# Fitting a helical minibinder to a DUF1844 protein

How do you cover a patch of hydrophobic helix when its edges are crowded with carboxylates? That is the problem posed by this site on a DUF1844 domain-containing protein from Actinomycetota. Leucine, valine and alanine side chains lie among small hydroxyl groups, with aspartate and glutamate around them. A binder has to bury the nonpolar surface without stranding polar groups away from water.

Target sequence: MSGTSSDEARDIAEVPAVEVINTVAVHLLSAAAVKCGLADDPESQLDLDEARKLINALAGLVTASAPELGDHHARALRDGLRTVQLAFREASHFPDEPGKGPGEKWTGPVN

The starting binder, 73 residues with two helices: SSERQRERIIRFLEWVDRMLESAREYYEEVLERMENDGGGPDPELEREARYLERLIKFLERVRESLEKRLRSA

In silico complex, binder last:
């Protein structure tokens, strides 16, 4: 029995694409929240340059995959995305102009 | 401000709770189907159960981190 990458590849091949996409999106969202300073300790985890990358990736993923995810999954992910976009703005010393923040080229300005 | 930071943590915690509620409800549906339909030979249901177990455990860890942040804020 092998715990190699071959076994992991077979596991992924058996998982519906929507479940893979949702898992990745949830992880991106959680990592972004950490980098925006929303999670506990250590505070060395606050890193807005990293948060921007994660939020941009998340926004693109959700936007591209929304038709496949279905309305309620997509809405849930968009709600989480909005939350971390606002957290990012509040953590920024010099907030981006509306429409220029992370993910906003896909979502539009965040309110 | 410290109050706005707390609001952001609470809003993300609410999001995590909605995701957990949905995942747990579906997980119980999957377990029920496995039990009722002669159970063991449906590998797609078994894979779905494993996926949901992993998702729930991950979200529970995220939730714990957010709660700890609120207590220390």
């Amino acid at each position: 029995m092998s715990g190699t990458s071959s076994d992991e590849a077979r596991d992924i091949a058996e998982v519906p694409a929507v479940e893979v996409i949702n898992t990745v999106a949830v992880h991106l969202l959680s990592a972004a929240a950490v980098k925006c300073g929303l999670a506990d300790d250590p505070e060395s985890q606050l890193d807005l340059d990293e948060a921007r990358k994660l939020i941009n990736a998340l926004a693109g993923l959700v936007t591209a995959s929304a038709p496949e995810l279905g309305d309620h999954h997509a809405r849930a992910l968009r709600d989480g995305l909005r939350t971390v976009q606002l957290a990012f703005r509040e953590a920024s010393h010099f907030p981006d102009e509306p429409g220029k923040g992370p993910g906003e080229k896909w979502t539009g300005p965040v309110n | 401000s410290s109050e706005r930071q707390r609001e952001r943590i609470i809003r993300f915690l609410e999001w995590v709770d909605r995701m957990l509620e949905s995942a747990r409800e579906y997980y119980e549906e999957v377990l029920e189907r496995m039990e009722n339909d002669g159970g063991g030979p449906d590998p797609e249901l078994e894979r779905e159960a494993r996926y949901l177990e992993r998702l729930i455990k991950f979200l529970e860890r995220v939730r714990e981190s957010l709660e700890k942040r609120l207590r220390s804020a």

All structures and binding changes here are computational predictions, and no experiment has checked them. Each trial is compared with the template, meaning the best design up to that point.

## Trial 1: P43R+V62F

This pair is predicted to boost binding and becomes the template. Binder Val62, on helix 2, only grazes target Ser30, whereas Phe62 rests against both Ser30 and Val34. Position 43 has no lasting target contact as either proline or arginine. Nearby, binder Tyr51 moves its hydrogen bond from target Asn22 to Thr23. The ring filling spare room is a plausible explanation, but neither mutation is tested alone.

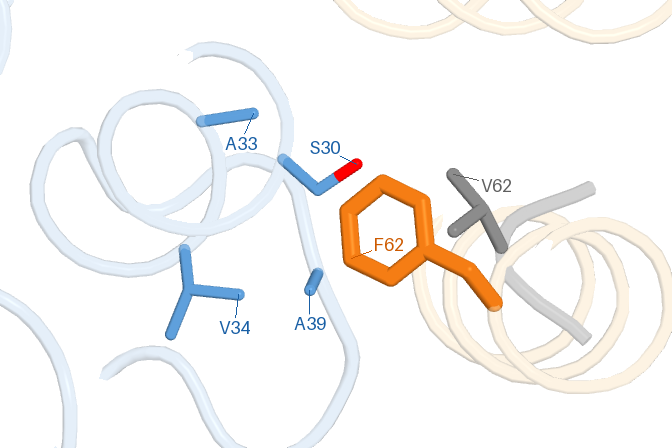
V62F beside target Ser30, Ala33, Val34 and Ala39, with the old side chain in gray, the new one in orange and target residues in blue. Throughout, dashed lines are the polar contacts of just the one model drawn; the description keeps to bonds found in a majority of the models.

## Trial 2: Y51F

Predicted binding is essentially unchanged, so the template keeps tyrosine. Binder Tyr51, on helix 2, lies against target Val15 and Thr23 and hydrogen-bonds to the latter. Phenylalanine gives up that bond, keeps the packing and adds target Glu19. The hydroxyl appears dispensable.

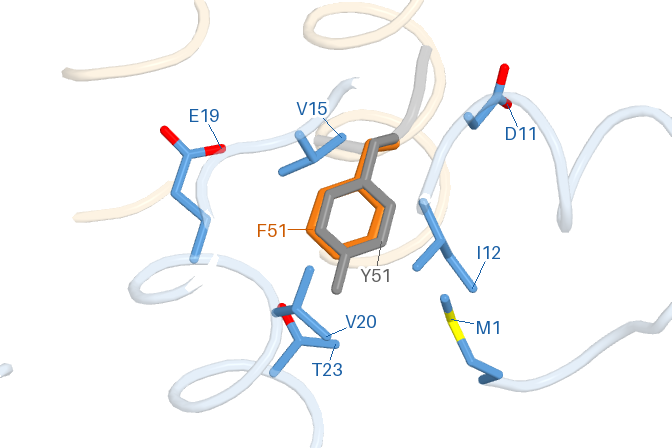
Y51F with target Ile12, Val15, Glu19, Val20 and Thr23.

## Trial 3: L66K

Lysine here is predicted to diminish binding sharply and is rejected. Binder Leu66, late in helix 2, sits against the target loop at Leu38 and Ala39. With lysine, no reliable bound arrangement emerges. A likely reason is the cost of putting a charge into nonpolar surroundings.

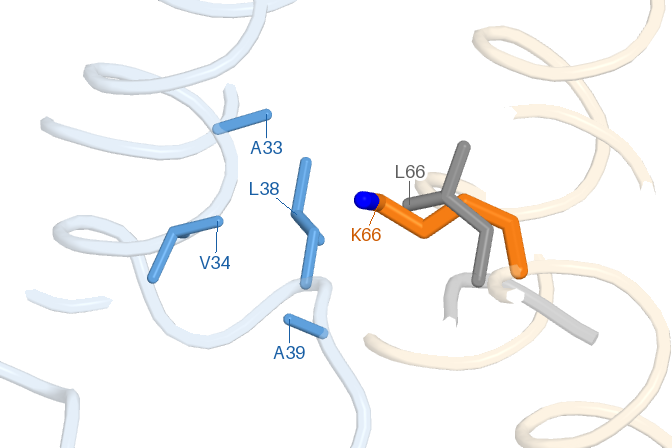
L66K near target Ala33, Val34, Leu38 and Ala39.

## Trial 4: I9V

Trimming this helix 1 side chain is predicted to boost binding, and Val9 joins the template. Both isoleucine and valine touch target Leu38, while binder Leu66 loses its contacts with that loop. The smaller residue may ease crowding, but the contacts do not explain the gain.

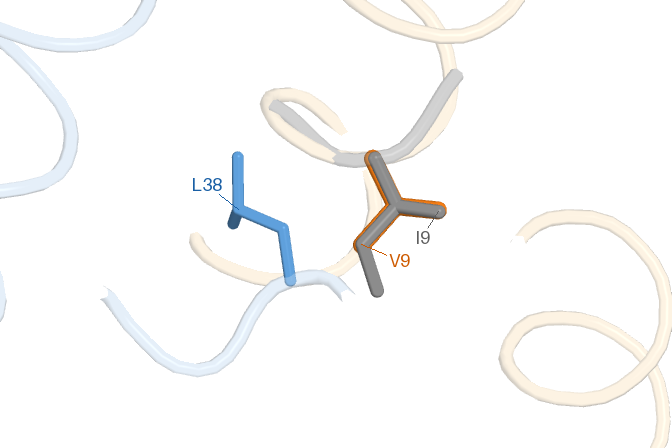
I9V next to target Leu38.

## Trial 5: R11V+Y51K+K68F

Together these are predicted to diminish binding severely, and none is kept. In the template, binder Arg11 brushes target Thr83, binder Tyr51 covers target Val15 and Thr23, and binder Lys68 lies against target Asp40. The variant has no dependable placement on the target. Replacing a packed ring with a charge is suspect, as is removing a lysine beside an aspartate, but their effects cannot be separated.

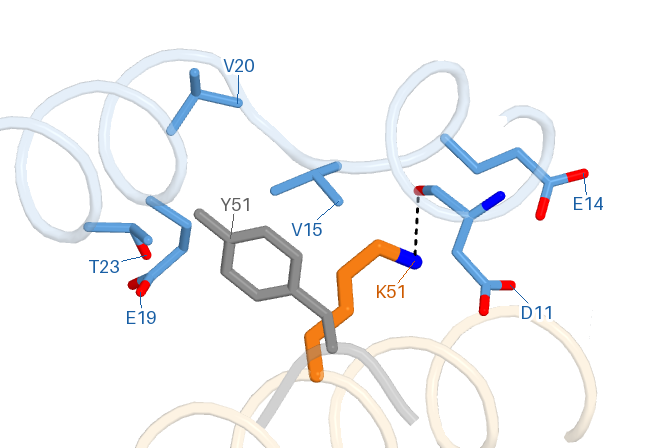
Y51K among target Asp11, Glu14, Val15, Glu19, Val20 and Thr23.

## Trial 6: Y26R

Arginine is predicted to boost binding and is carried forward. Binder Tyr26, on helix 1, leans on target Glu19, yet Arg26 finds no steady partner. Elsewhere, binder Phe62 gains target Ala33 and binder Tyr51 returns to target Asn22. Positive charge near an acidic edge could help, though no direct contact accounts for the result.

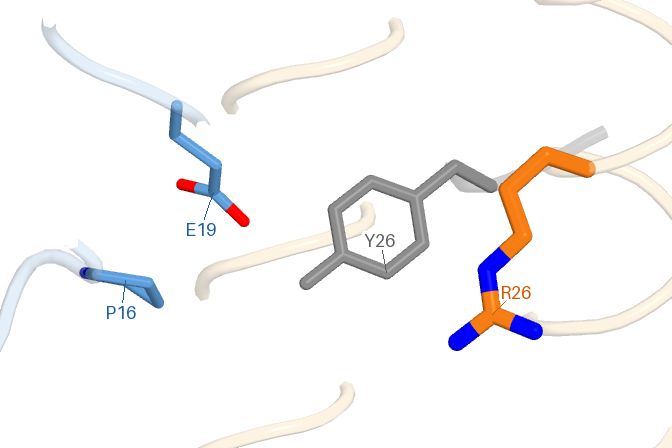
Y26R near target Pro16 and Glu19.

## Trial 7: M19L

This swap is predicted to diminish binding, so methionine stays. Binder Met19, on helix 1, lightly touches target Asn22, Val26 and Ala76, and leucine retains only the last two. Salt bridges gained elsewhere do not rescue it. A branched side chain may fit less easily than a flexible one, although such faint contacts are thin evidence.

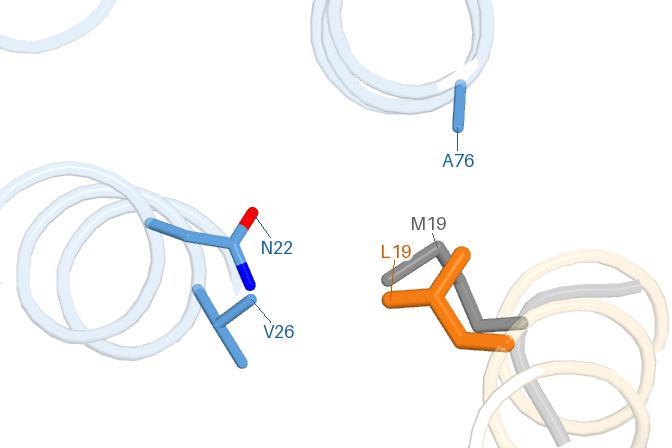
M19L with target Asn22, Val26 and Ala76.

## Trial 8: F12N+R69Y

The pair is predicted to diminish binding greatly and is dropped. Binder Phe12 occupies a largely nonpolar patch formed by target Leu29, Ala33, Leu38, Thr83 and Val84. Binder Arg69 hydrogen-bonds to the backbone of target Gly37 and lies along Leu38, Ala39 and Pro42. The variant yields no credible complex. Asparagine is a poor chemical match for that patch, and tyrosine cannot copy arginine's bonding geometry, so either could be responsible.

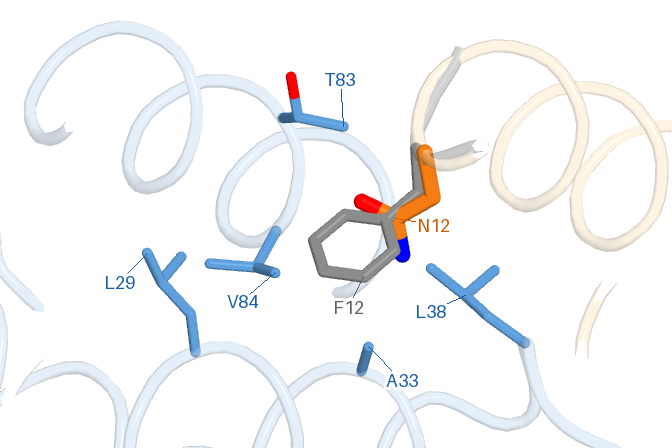
F12N, with the variant overlaid on the template's pose, among target Leu29, Ala33, Leu38, Thr83 and Val84.

## Trial 9: M19E+Y51W+R69F

These mutations are predicted to diminish binding, and the template stands. Binder Trp51 trades tyrosine's contacts with target Glu19 and Asn22 for Ile12, Val15, Val20 and a hydrogen bond to Thr23. Binder Phe69 keeps target Ala39 and Pro42 but loses Leu38 and the Gly37 bond. The binder's new Glu19 makes the same faint contacts as methionine, now carrying a charge. Broader packing at position 51 is not enough to carry this combination.

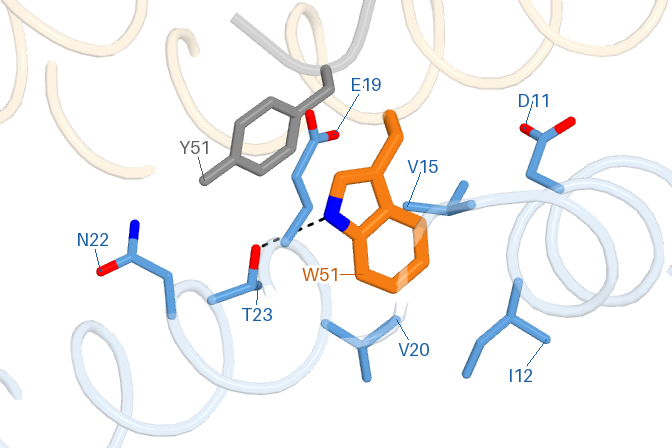
Y51W with target Ile12, Val15, Glu19, Val20, Asn22 and Thr23.

## Trial 10: R47I

Isoleucine leaves predicted binding about level and is not adopted. Binder Arg47, early in helix 2, touches target Glu14, while Ile47 touches both Glu14 and Asp11. Salt bridges also form from binder Arg8 to target Glu90 and from binder Arg26 to target Glu19. Despite its acidic neighbors, position 47 does not seem to require a positive charge.

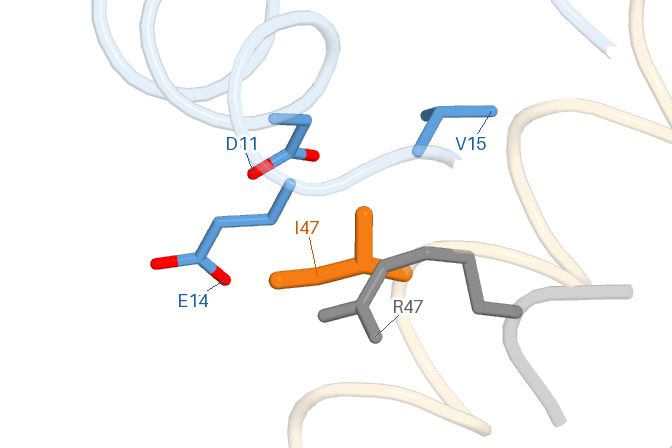
R47I beside target Asp11, Glu14 and Val15.

## Trial 11: R4E+W15F

This helix 1 pair is predicted to diminish binding and is set aside. Binder Arg4 forms a salt bridge with target Glu90, which Glu4 replaces with a close approach of two negative charges. Binder Trp15 covers target Leu29, Asp79 and Gly80 and hydrogen-bonds to the Ala76 backbone. Phe15 loses that bond but packs against Leu29, Ala76, Leu77 and Gly80. This trial alone cannot apportion the loss.

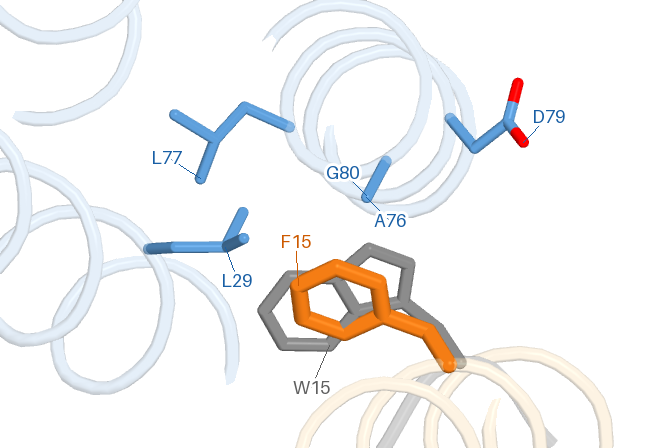
W15F with target Leu29, Ala76, Leu77, Asp79 and Gly80.

## Trial 12: Y51H+F62N+R69M

A steep drop is the result: the trio is predicted to diminish binding heavily and is discarded. Binder His51 settles against target Ile12 and Val15 and hydrogen-bonds to Thr23. Binder Asn62 bonds to target Ser30 but surrenders phenylalanine's packing across Ser30, Ala33 and Val34. Binder Met69 still follows the target loop, without the Gly37 bond. The new polar contacts probably fail to repay what is lost, though no single mutation can be blamed.

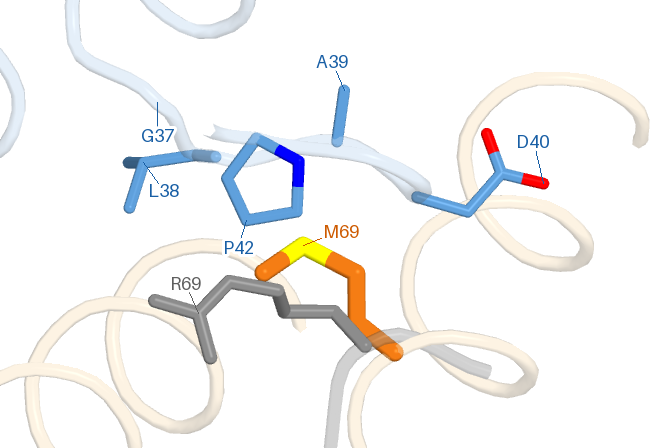
R69M along target Gly37, Leu38, Ala39, Asp40 and Pro42.

## Trial 13: F12L

Leucine is predicted to boost binding and enters the template. Binder Leu12 keeps target Leu38 and Thr83 while releasing Leu29, Ala33 and Val84. One helical turn away, binder Arg8 now lies against target Leu38 and Thr83 and forms a salt bridge with Glu90. A smaller hydrophobe may let helix 1 seat more comfortably, even though it touches less of the target itself.

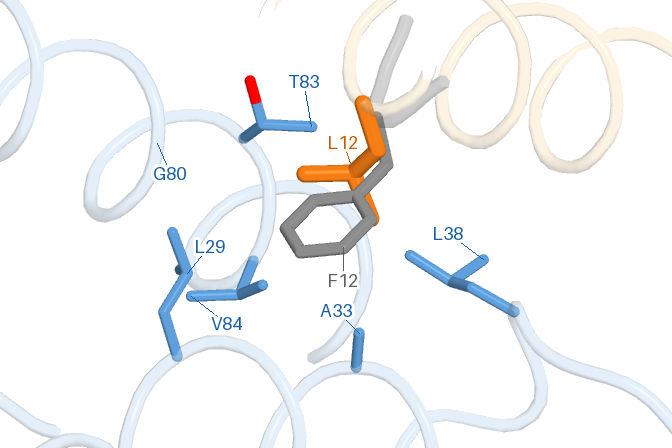
F12L among target Leu29, Ala33, Leu38, Gly80, Thr83 and Val84.

## Trial 14: R43T+L66N

The combination is predicted to diminish binding drastically, so both are left behind. Binder Arg43 has by now acquired a salt bridge with target Glu14, which threonine loses. Binder Leu66 only skims target Leu38, while Asn66 hydrogen-bonds to its backbone. Neighboring binder Ser65 loses its backbone-to-backbone bond with target Asp40. Alongside L66K, this suggests that position 66 needs a hydrophobe, perhaps partly to support the binder's own fold, although R43T may contribute.

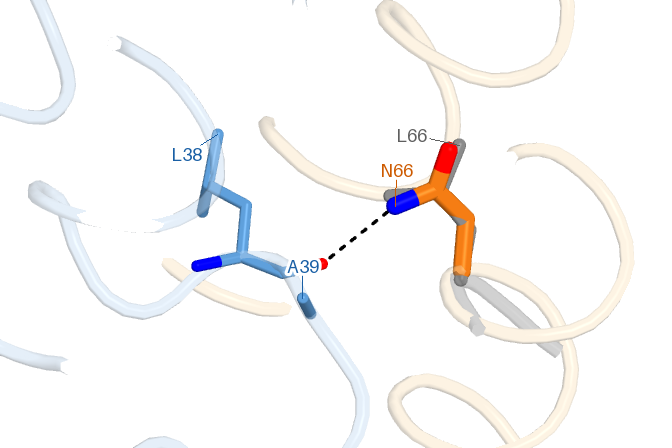
L66N beside target Leu38 and Ala39.

## Trial 15: P41E+Y51F+L55P

Little changes in predicted binding, and the template is retained. Binder position 41, in the connecting loop, has no persistent target contact before or after. Binder Phe51 loses the bond to target Asn22 but spreads over Ile12, Val15, Glu19, Val20 and Thr23. Binder Pro55 touches target Thr23, where leucine touched Val26. Proline usually strains a helix, so the level result could conceal offsetting effects.

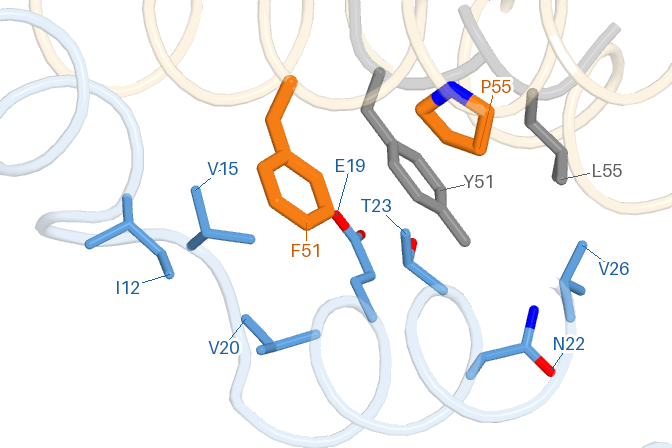
Y51F and L55P with target Ile12, Val15, Glu19, Val20, Asn22, Thr23 and Val26.

## Trial 16: R11E+Y51F+F58H

This set is predicted to boost binding, and all of it goes into the template. Binder Glu11 hydrogen-bonds to target Thr83, which arginine only brushed. Binder Phe51 again exchanges the Asn22 bond for broad packing from target Ile12 to Thr23. Binder His58 gives up phenylalanine's contact with target Val26, stays against His27 and hydrogen-bonds to Ser30. Y51F alone was neutral on an earlier template, which hints that the new bonds to hydroxyl groups matter, but neither is isolated.

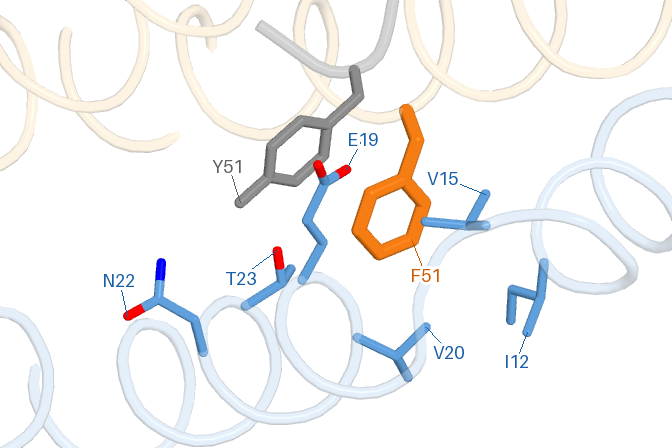
Y51F against target Ile12, Val15, Glu19, Val20, Asn22 and Thr23.

## Trial 17: E48R

Reversing this charge makes no clear difference to predicted binding, so glutamate remains. Binder Glu48, on helix 2, touches target Pro16 and sits close to the like-charged Glu19. Arg48 removes that repulsion and rests on target Val15 and Pro16, but forms no salt bridge. Water may already screen the charges at this edge.

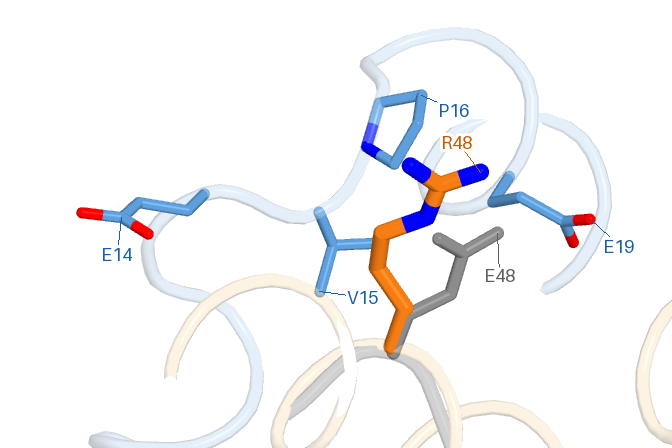
E48R near target Glu14, Val15, Pro16 and Glu19.

## Trial 18: W15F

On its own, this mutation barely moves predicted binding, and tryptophan is kept. Binder Phe15 holds on to target Leu29 and packs against Ala76 and Leu77, giving up Val26, Asp79, Gly80 and the backbone hydrogen bond. Either ring seems adequate. That points to R4E as the likelier cause of the loss in trial 11, although the template has changed since.

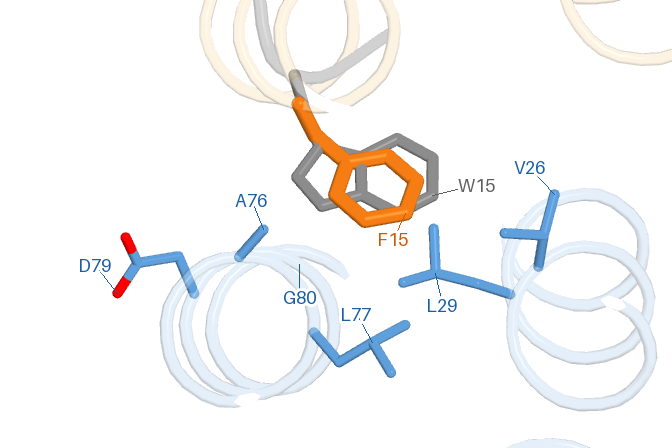
W15F with target Val26, Leu29, Ala76, Leu77, Asp79 and Gly80.

## Trial 19: M19Q

Predicted binding holds roughly steady, and the template keeps methionine. Binder Met19 grazes target Asn22, Val26, Ala76 and Leu77, while glutamine grazes only Ala76. Since leucine fared worse and glutamate appeared only in a losing combination, a flexible, uncharged side chain may matter more here than hydrophobicity.

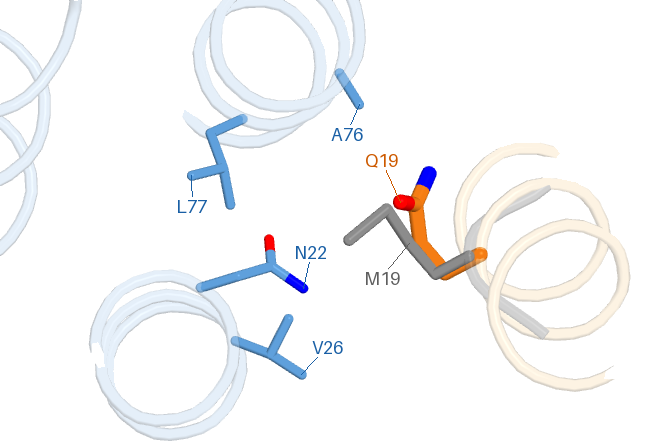
M19Q near target Asn22, Val26, Ala76 and Leu77.

## The resulting design

The best design overall comes from trial 16 and carries I9V+R11E+F12L+Y26R+P43R+Y51F+F58H+V62F. It is predicted to bind far better than the start, with a confidently modelled interface.

Final sequence: SSERQRERVIELLEWVDRMLESARERYEEVLERMENDGGGPDRELEREARFLERLIKHLERFRESLEKRLRSA

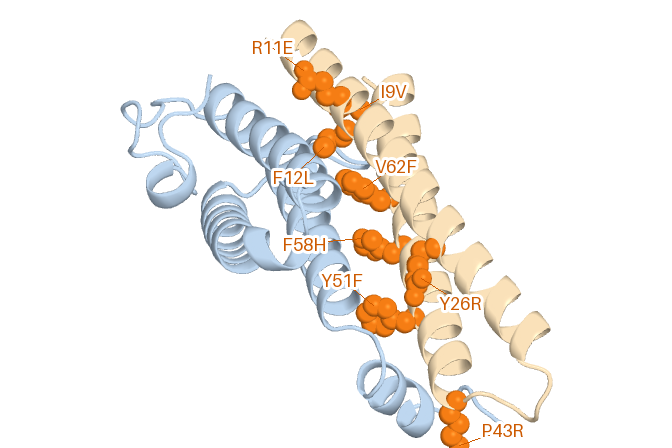
The final complex, with the target in pale blue, the binder in pale orange and side chains that differ from the start as orange spheres.

## What this target wants from a binder

On helix 1, the predictions favor modestly sized hydrophobes, Val9 and Leu12, against target Leu38, and an aromatic ring at position 15 over target Leu29. Position 19 does best with a flexible, neutral side chain. Arginines suit the acidic rim: binder Arg8, Arg18 and Arg26 pair with target Glu90, Asp79 and Glu19, respectively.

On helix 2, they favor an aromatic at position 51 near target Val15 and Thr23, phenylalanine at 62 over target Ser30 and Ala33, and leucine at 66. Binder Ser65 and Arg69 hydrogen-bond to the target loop's backbone, and every variant replacing Arg69 fares worse, though always alongside other mutations. Binder Glu11 and His58, adopted together with Phe51, supply partners for target Thr83 and Ser30.

The predictions argue against polar or charged residues at binder position 66 and, less directly, against asparagine at 12 or 62, lysine at 51 and an acid at 4. Extra positive charge is no general remedy, since position 47 can lose it and position 48 can gain it with little predicted effect on binding.